# Tuning a minibinder against a Kribbella anti-anti-sigma factor

The target is an anti-anti-sigma regulatory factor from Kribbella, or possibly one domain of it. Its binding site combines an exposed strand edge, a hydrophobic patch and a helix bearing acidic side chains.

Target sequence: MAVQKQVTGDTRQQTPQITVQVADGMIVVAATGRIGRFVAAELRDDLLQIWPACAGILAVDLSACTYLSVDAVRTLQEIWRRPTRAGGELRVLANHPDVVTALDDANIPRIRASGSSARRGSPFATSTAAPS

Starting binder, 72 residues: MFSFTAEFIKKGKPLRVKLRLPDSKTYTVLSKHSSKSEIKSKFSSAFKKVKNKIEYKALKILFELVERKLKK

Co-folded model of the target and the binder:
């Protein structure tokens, strides 16, 4: 369902589908819209380059993602199952029910919306947030 | 707090990367036409602003990713 209206961008025309940010020592990889086979390949290349060297939080922000292809799920599984020597920690955020289901079916832990006052900003910060 | 963003822009055109330094309201734009020197130079300013080793390592990862994407 391509309900990402013009405001949130079209996956092909206006909003980049992948953004990488360094903030407060975290690396945040955001993927938006429909993550089909071609975008999943780009995401895989990025994540597999980032993860081995990651010493802090790698946050994969799928909160604006509406579909996650099996290839993208497989990449996240690989990362989750392979801890880094540098001590990196994976955090995943998702909103859309189809994306949540895909992650849960693949046993990929994700940040749950906890009631602990997320006033402090990033849902990824700190928080020893409960696993899925 | 340190924040440095690389936004990868692709609209049926060659890839562009918008880089935003902390406390900056402007972007520096890089493309496949940017030399490795230019890319390093833009990141050099950001490396001077990191506050600790964790931030440095994260920024180094981002730098290497941007180089790979633009020089592919």
């Amino acid at each position: 369902m391509a309900v990402q209206k013009q405001v949130t961008g079209d996956t092909r025309q206006q909003t980049p589908q992948i953004t990488v940010q360094v903030a407060d020592g975290m690396i945040v990889v955001a993927a938006t819209g429909r993550i089909g086979r071609f975008v999943a390949a780009e995401l895989r290349d990025d994540l597999l380059q980032i993860w081995p060297a990651c010493a802090g939080i790698l946050a994969v922000d799928l909160s604006a993602c509406t579909y996650l292809s099996v290839d993208a799920v497989r990449t996240l599984q690989e990362i989750w199952r392979r801890p880094t020597r540098a001590g990196g920690e994976l955090r995943v955020l998702a909103n859309h029910p189809d994306v949540v289901t895909a992650l849960d079916d693949a046993n990929i832990p994700r940040i749950r919306a906890s009631g602990s006052s997320a006033r402090r900003g990033s849902p990824f910060a700190t928080s020893t947030a409960a696993p899925s | 707090m340190f924040s440095f963003t690389a936004e990868f822009i692709k609209k049926g055109k060659p890839l562009r990367v918008k880089l935003r330094l902390p406390d900056s309201k402007t972007y520096t734009v890089l493309s496949k036409h940017s030399s490795k020197s230019e890319i390093k130079s833009k990141f050099s300013s950001a490396f001077k602003k990191v506050k600790n080793k964790i931030e440095y390592k994260a920024l180094k990862i981002l730098f290497e990713l941007v180089e790979r994407k633009l020089k592919k």

The binder's first strand pairs with the target backbone at V20 and V22, while its second helix lies across target I27, I50 and D46. All structures and outcomes here come from computation, not experiment. Each mutant is built on the current lead, initially the starting binder, and substitutions always name binder residues.

## S3R/A6D

Problem: Binder S3 grazes target Q21 to A23, and A6 pairs with the backbone of target V20. Does predicted binding survive S3R/A6D intact?

Solution: No, it weakens. The strand slips two residues along the target, pairing D6 with target I18, while R3 hydrogen-bonds to target Q21. Repulsion between D6 and target E42 and D46 may contribute to the loss.

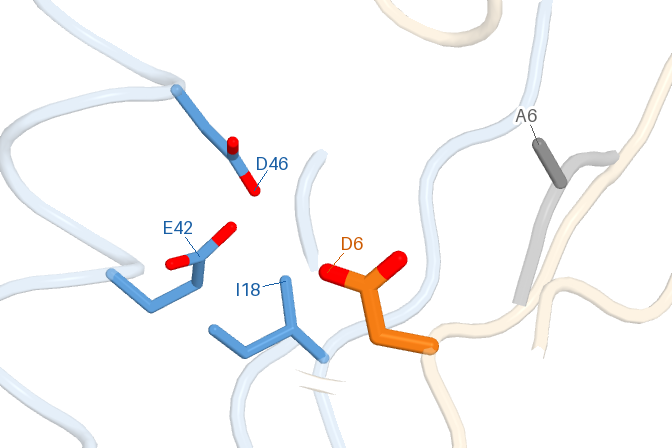
A6D near target I18, E42 and D46, with the old binder laid onto the new pose, the old side chain gray, the new one orange and target residues blue. The close-ups each come from a single predicted structure, whose polar contacts are dashed; the text goes by what most predictions agree on, which may be fewer bonds.

## E64V/K69L

Problem: On the binder helix, E64 hydrogen-bonds through its backbone to target Q49, and K69 forms a salt bridge with target D46. In what direction, if any, would E64V/K69L move predicted binding?

Solution: Sharply downward. The mutant cannot be placed reliably on the target. Losing the salt bridge is a plausible cause, though neither substitution is tested alone.

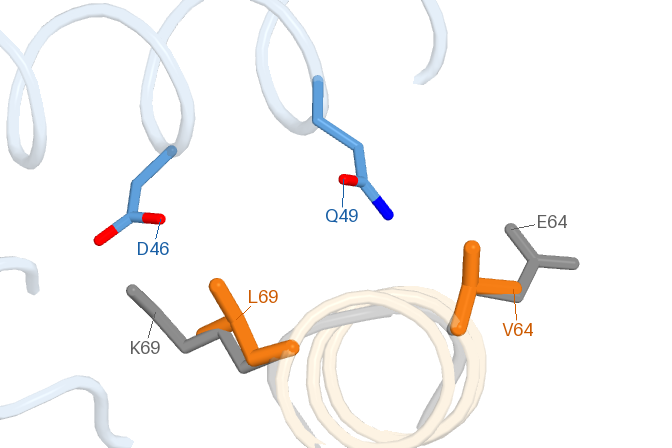
K69L and E64V laid onto the earlier pose, with target D46 and Q49.

## F8I/I54L

Problem: Binder F8 rests against target I18 and V20, and I54 against target G25. Is the F8I/I54L mutant predicted to hold on as well as before?

Solution: Yes, about as well, and the current lead stays. I8 only skims the target strand, while L54 reaches target A55 as well as G25. The changes may offset each other, or both may matter little.

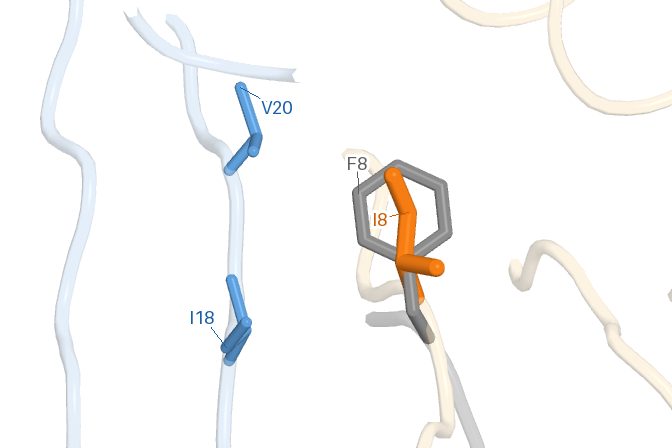
F8I beside target I18 and V20.

## E7T/F8I/L62Q

Problem: Binder E7 contacts target P16 and T19, F8 covers target I18 and V20, and L62 meets target V20 and V22. Does modelled binding survive E7T/F8I/L62Q intact?

Solution: No, it weakens. Q62 gains a hydrogen bond to the target V20 backbone, but T7 loses target P16 and I8 makes only glancing contact. Thinner packing along the strand may be responsible.

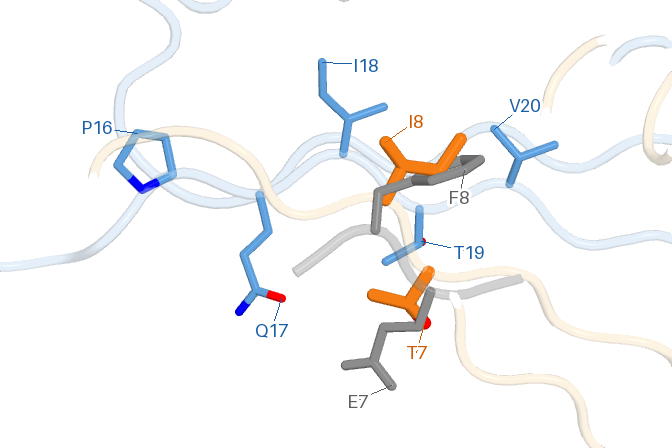
F8I and E7T along target P16 to V20.

## A6K

Problem: Binder A6 sits mid-strand, paired with target V20. Which way, if any, would A6K move computed binding?

Solution: Far downward. K6 forms salt bridges with target E42 and D46, but the strand slips again and binder F8 leaves target V20. Here, attractive charges apparently cannot repay the cost of rearranging the interface.

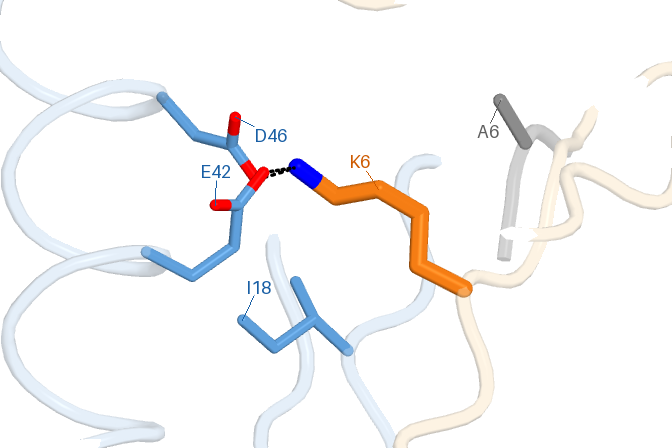
A6K with target I18, E42 and D46, the old binder laid onto the new pose.

## I54T

Problem: I54, in the binder's second helix, lies against target loop residue G25. Is the I54T mutant expected to hold on as well as before?

Solution: Yes, and even better, so it becomes the current lead. T54 keeps the same contact, and binder L65 gains one with target Q49. A small polar side chain may suit this loop, but the contacts do not clearly explain the gain.

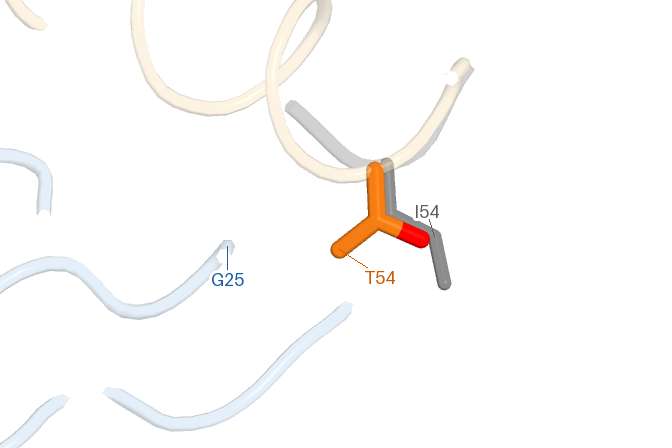
I54T beside target G25.

## E7K/A58G/E67L

Problem: Binder E7 touches target P16 and T19, A58 nestles against target V22 and I27, and E67 has no lasting partner. Does predicted binding survive E7K/A58G/E67L intact?

Solution: No, it weakens. K7 loses target P16, G58 hardly reaches the hydrophobic patch, and binder F2 loses contacts with target V22 and D24. L67 stays out of contact. Glycine removes a packing methyl group and tends to destabilize helices, making it one reasonable suspect.

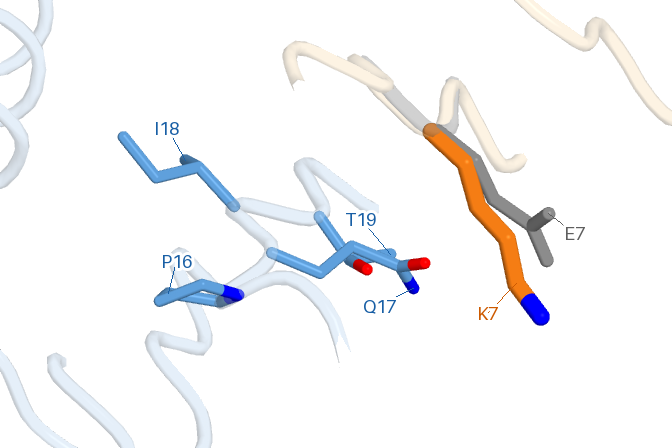
E7K beside target P16 to T19.

## M1V/A6F/F8E

Problem: Binder M1 brushes target D24, A6 pairs with target V20, and F8 pairs with target I18 while covering I18 and V20. In what direction, if any, would M1V/A6F/F8E move modelled binding?

Solution: Steeply downward. V1 meets target A23, the strand slips to pair F6 with target I18, and E8 has no stable contact. Bulk at position 6 and lost hydrophobic packing at position 8 could both contribute.

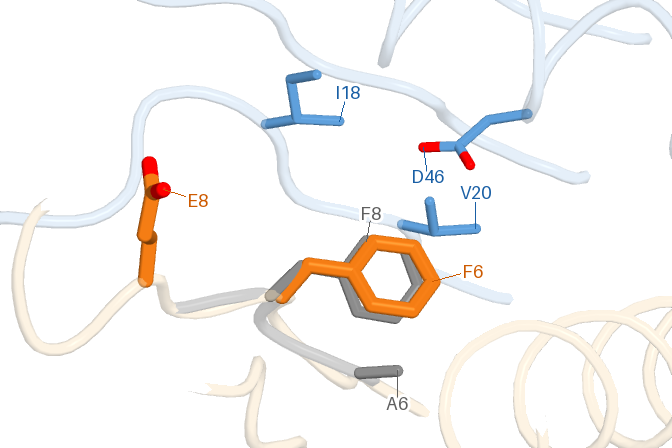
A6F and F8E with target I18, V20 and D46, the old binder laid onto the new pose.

## T5M/K11T

Problem: Binder T5 now only grazes target V20 and Q21, and loop residue K11 skims target T15 and Q17. Is the T5M/K11T mutant predicted to hold on as well as before?

Solution: No, it holds on less well. M5 settles against target Q21, binder L65 gains target V20, and T11 loses touch with the target. These contacts offer no clear reason for the decline.

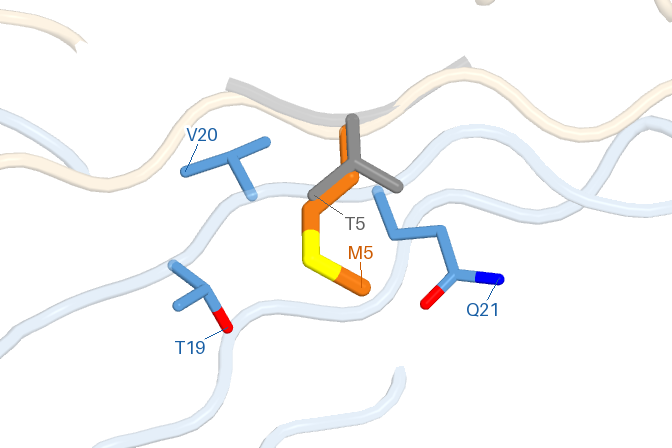
T5M beside target T19, V20 and Q21.

## F4V/K13G

Problem: Binder F4 pairs with the backbone of target V22, while K13 sits in a loop without a steady partner. Does computed binding survive F4V/K13G intact?

Solution: Yes, and it improves, so both substitutions join the current lead. V4 keeps the pairing, binder L65 gains target V20, and binder F2 leaves target V22. Valine's preference for strands may help, as may glycine's freedom to turn in a loop.

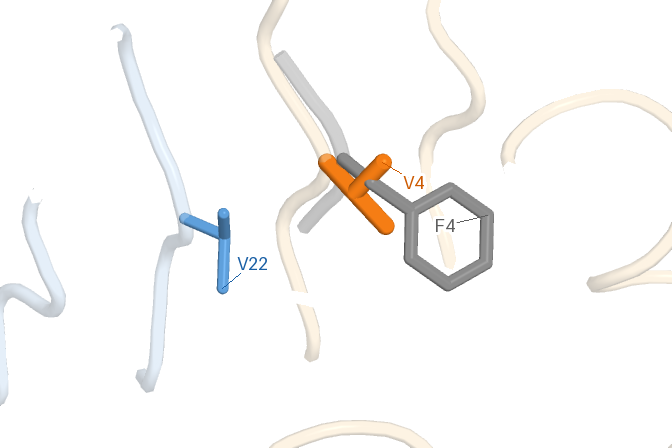
F4V opposite target V22.

## M1S/K10R/L62Q

Problem: Binder M1 rests on target D24, K10 forms a salt bridge with target E42, and L62 covers target V20 and V22. Which way, if any, would M1S/K10R/L62Q move predicted binding?

Solution: Upward, and all three are carried forward. S1 hydrogen-bonds to target D24, and R10 adds packing to its salt bridge. Q62 hydrogen-bonds to the target V20 backbone while still touching V22. These added contacts probably help, but L62Q also appears in an earlier losing mutant, and no single substitution can take the credit.

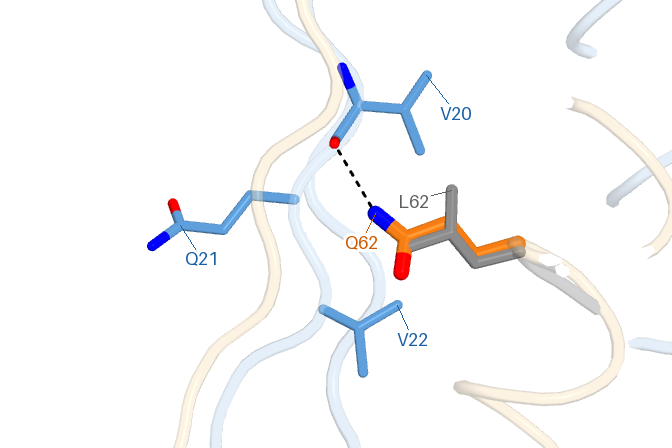
L62Q beside target V20, Q21 and V22.

## A6R/L65I

Problem: Binder A6 pairs with target V20, and L65 spans target V20, D46, Q49 and I50. Is the A6R/L65I mutant expected to hold on as well as before?

Solution: Yes, about as well, though it is not kept. The strand slips, R6 forms salt bridges with target E42 and D46 and a hydrogen bond to the E42 backbone, and I65 retains only target D46 and Q49. New polar contacts may balance lost hydrophobic ones.

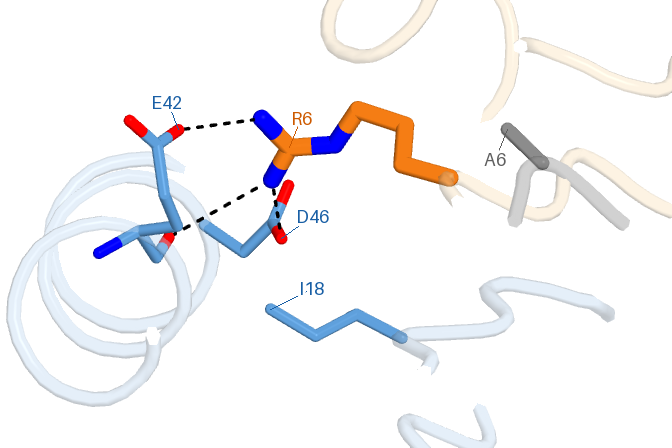
A6R with target I18, E42 and D46, the old binder laid onto the new pose.

## V4Q

Problem: Binder V4 meets target V22 backbone to backbone. Does modelled binding survive V4Q intact?

Solution: Yes, essentially intact, and the current lead keeps valine. Q4 preserves the pairing, and its neighbors gain contacts with target Q21 and V22. The tolerance probably reflects a contact made through the backbone.

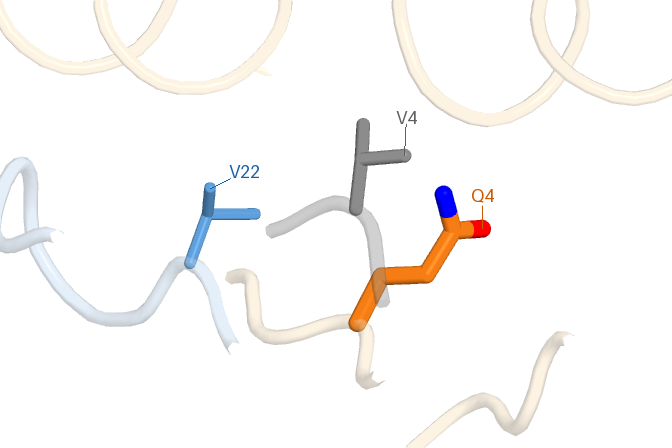
V4Q opposite target V22.

## R10L

Problem: Binder loop residue R10 lies against target E42 and forms a salt bridge with it. In what direction, if any, would R10L move computed binding?

Solution: It stays about level, and arginine is retained. L10 merely brushes target F38, V39 and E42. The salt bridge therefore seems dispensable, perhaps because water competes for both charges.

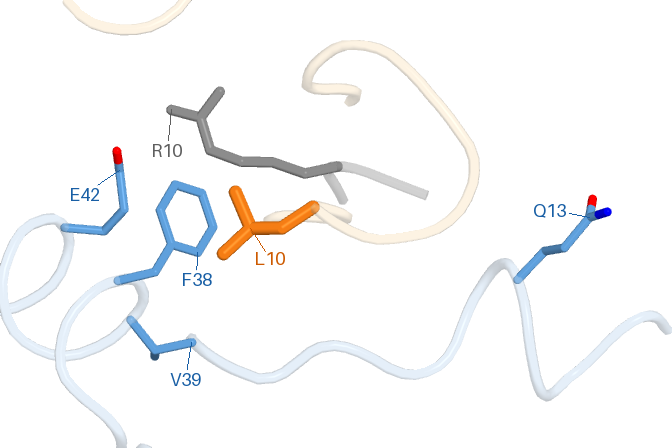
R10L near target Q13, F38, V39 and E42.

## V4F/K11E

Problem: Binder V4 pairs with target V22, and K11 lightly touches target R12 and Q14. Is the V4F/K11E mutant predicted to hold on as well as before?

Solution: No, it holds on less well. F4 keeps the pairing, E11 grazes target Q14, and binder A58 loses target G25. Together with F4V/K13G, this suggests that phenylalanine suits position 4 poorly, although both comparisons include a second substitution.

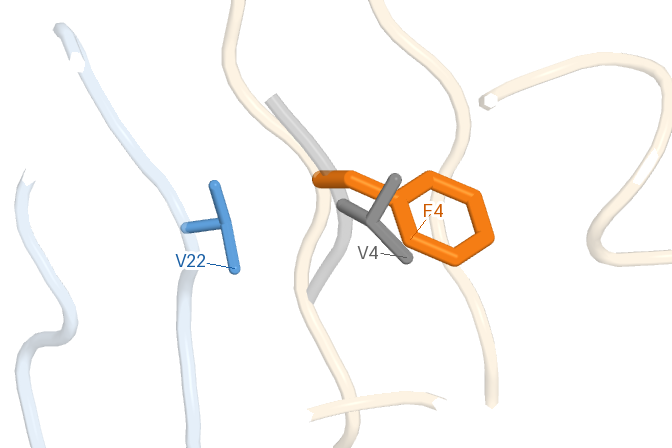
V4F opposite target V22.

## E7Q/K11T

Problem: Binder E7 lies against target P16 and T19, while K11 skims target R12 and Q14. Does predicted binding survive E7Q/K11T intact?

Solution: Yes, about intact, and the current lead stands. Q7 keeps target P16, and T11 brushes target Q14. Neither original charge appears essential.

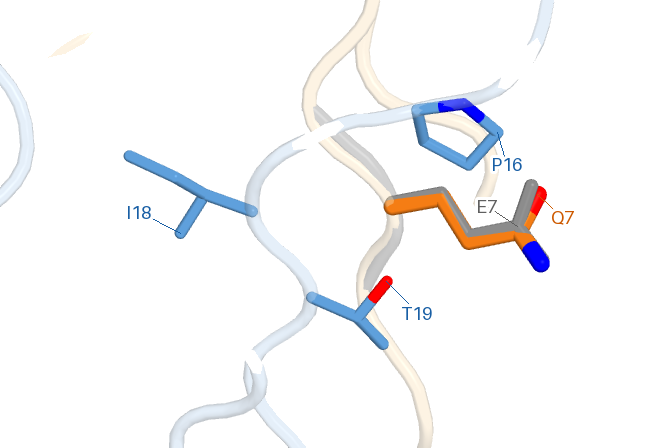
E7Q beside target P16, I18 and T19.

## E64Q

Problem: Binder helix residue E64 now makes only slight contact with target Q49. Which way, if any, would E64Q move modelled binding?

Solution: Neither way appreciably, so it is not adopted. Q64 hydrogen-bonds through its backbone to target Q49. The charge here seems unimportant, which points to K69L or the valine itself as the trouble in E64V/K69L.

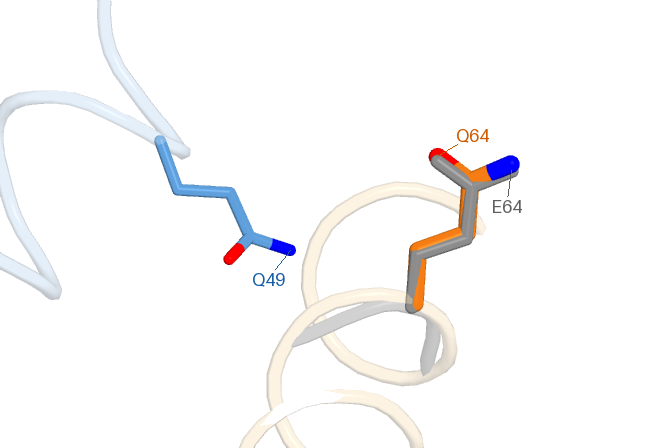
E64Q beside target Q49.

## What this target wants from a binder

The best design carries M1S/F4V/K10R/K13G/I54T/L62Q. It is predicted to bind far better than the starting binder, with a confidently modelled interface.

Final sequence: SFSVTAEFIRKGGPLRVKLRLPDSKTYTVLSKHSSKSEIKSKFSSAFKKVKNKTEYKALKIQFELVERKLKK

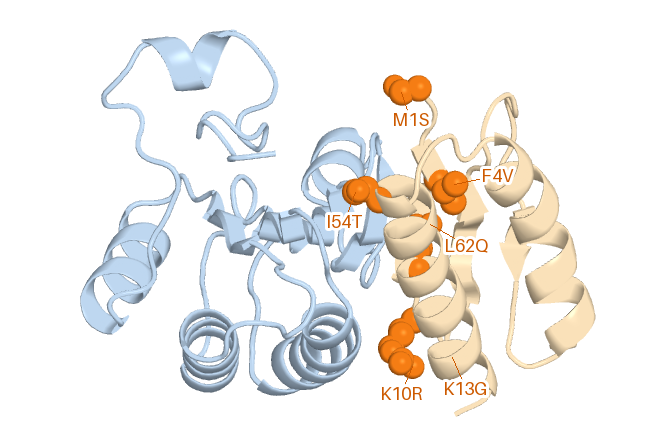
The whole final complex, with the target pale blue, the binder pale orange and side chains that differ from the start as orange spheres.

The predictions favor a binder strand whose positions 4, 6 and 8 pair with target V22, V20 and I18. Valine or glutamine serves at 4, alanine preserves the alignment at 6, and phenylalanine packs most fully at 8. Glutamate or glutamine at 7 maintains contact with target P16.

On the binder helix, they favor threonine at 54, the only gain traced to a single substitution, with A58, I61 and L65 covering the target's hydrophobic patch. Polar contacts complete the modelled interface: binder S1 with target D24, Q62 with the target V20 backbone, R68 with target Q49, and K69 and K72 with target D46 and D45. Charges at binder positions 10 and 64 appear optional.

The predictions argue against larger residues at binder position 6, since every mutant carrying one shifts the strand and none improves. They also suggest caution with phenylalanine at 4, glutamate at 8, glycine at 58 and removal of K69, although those warnings come from combined substitutions.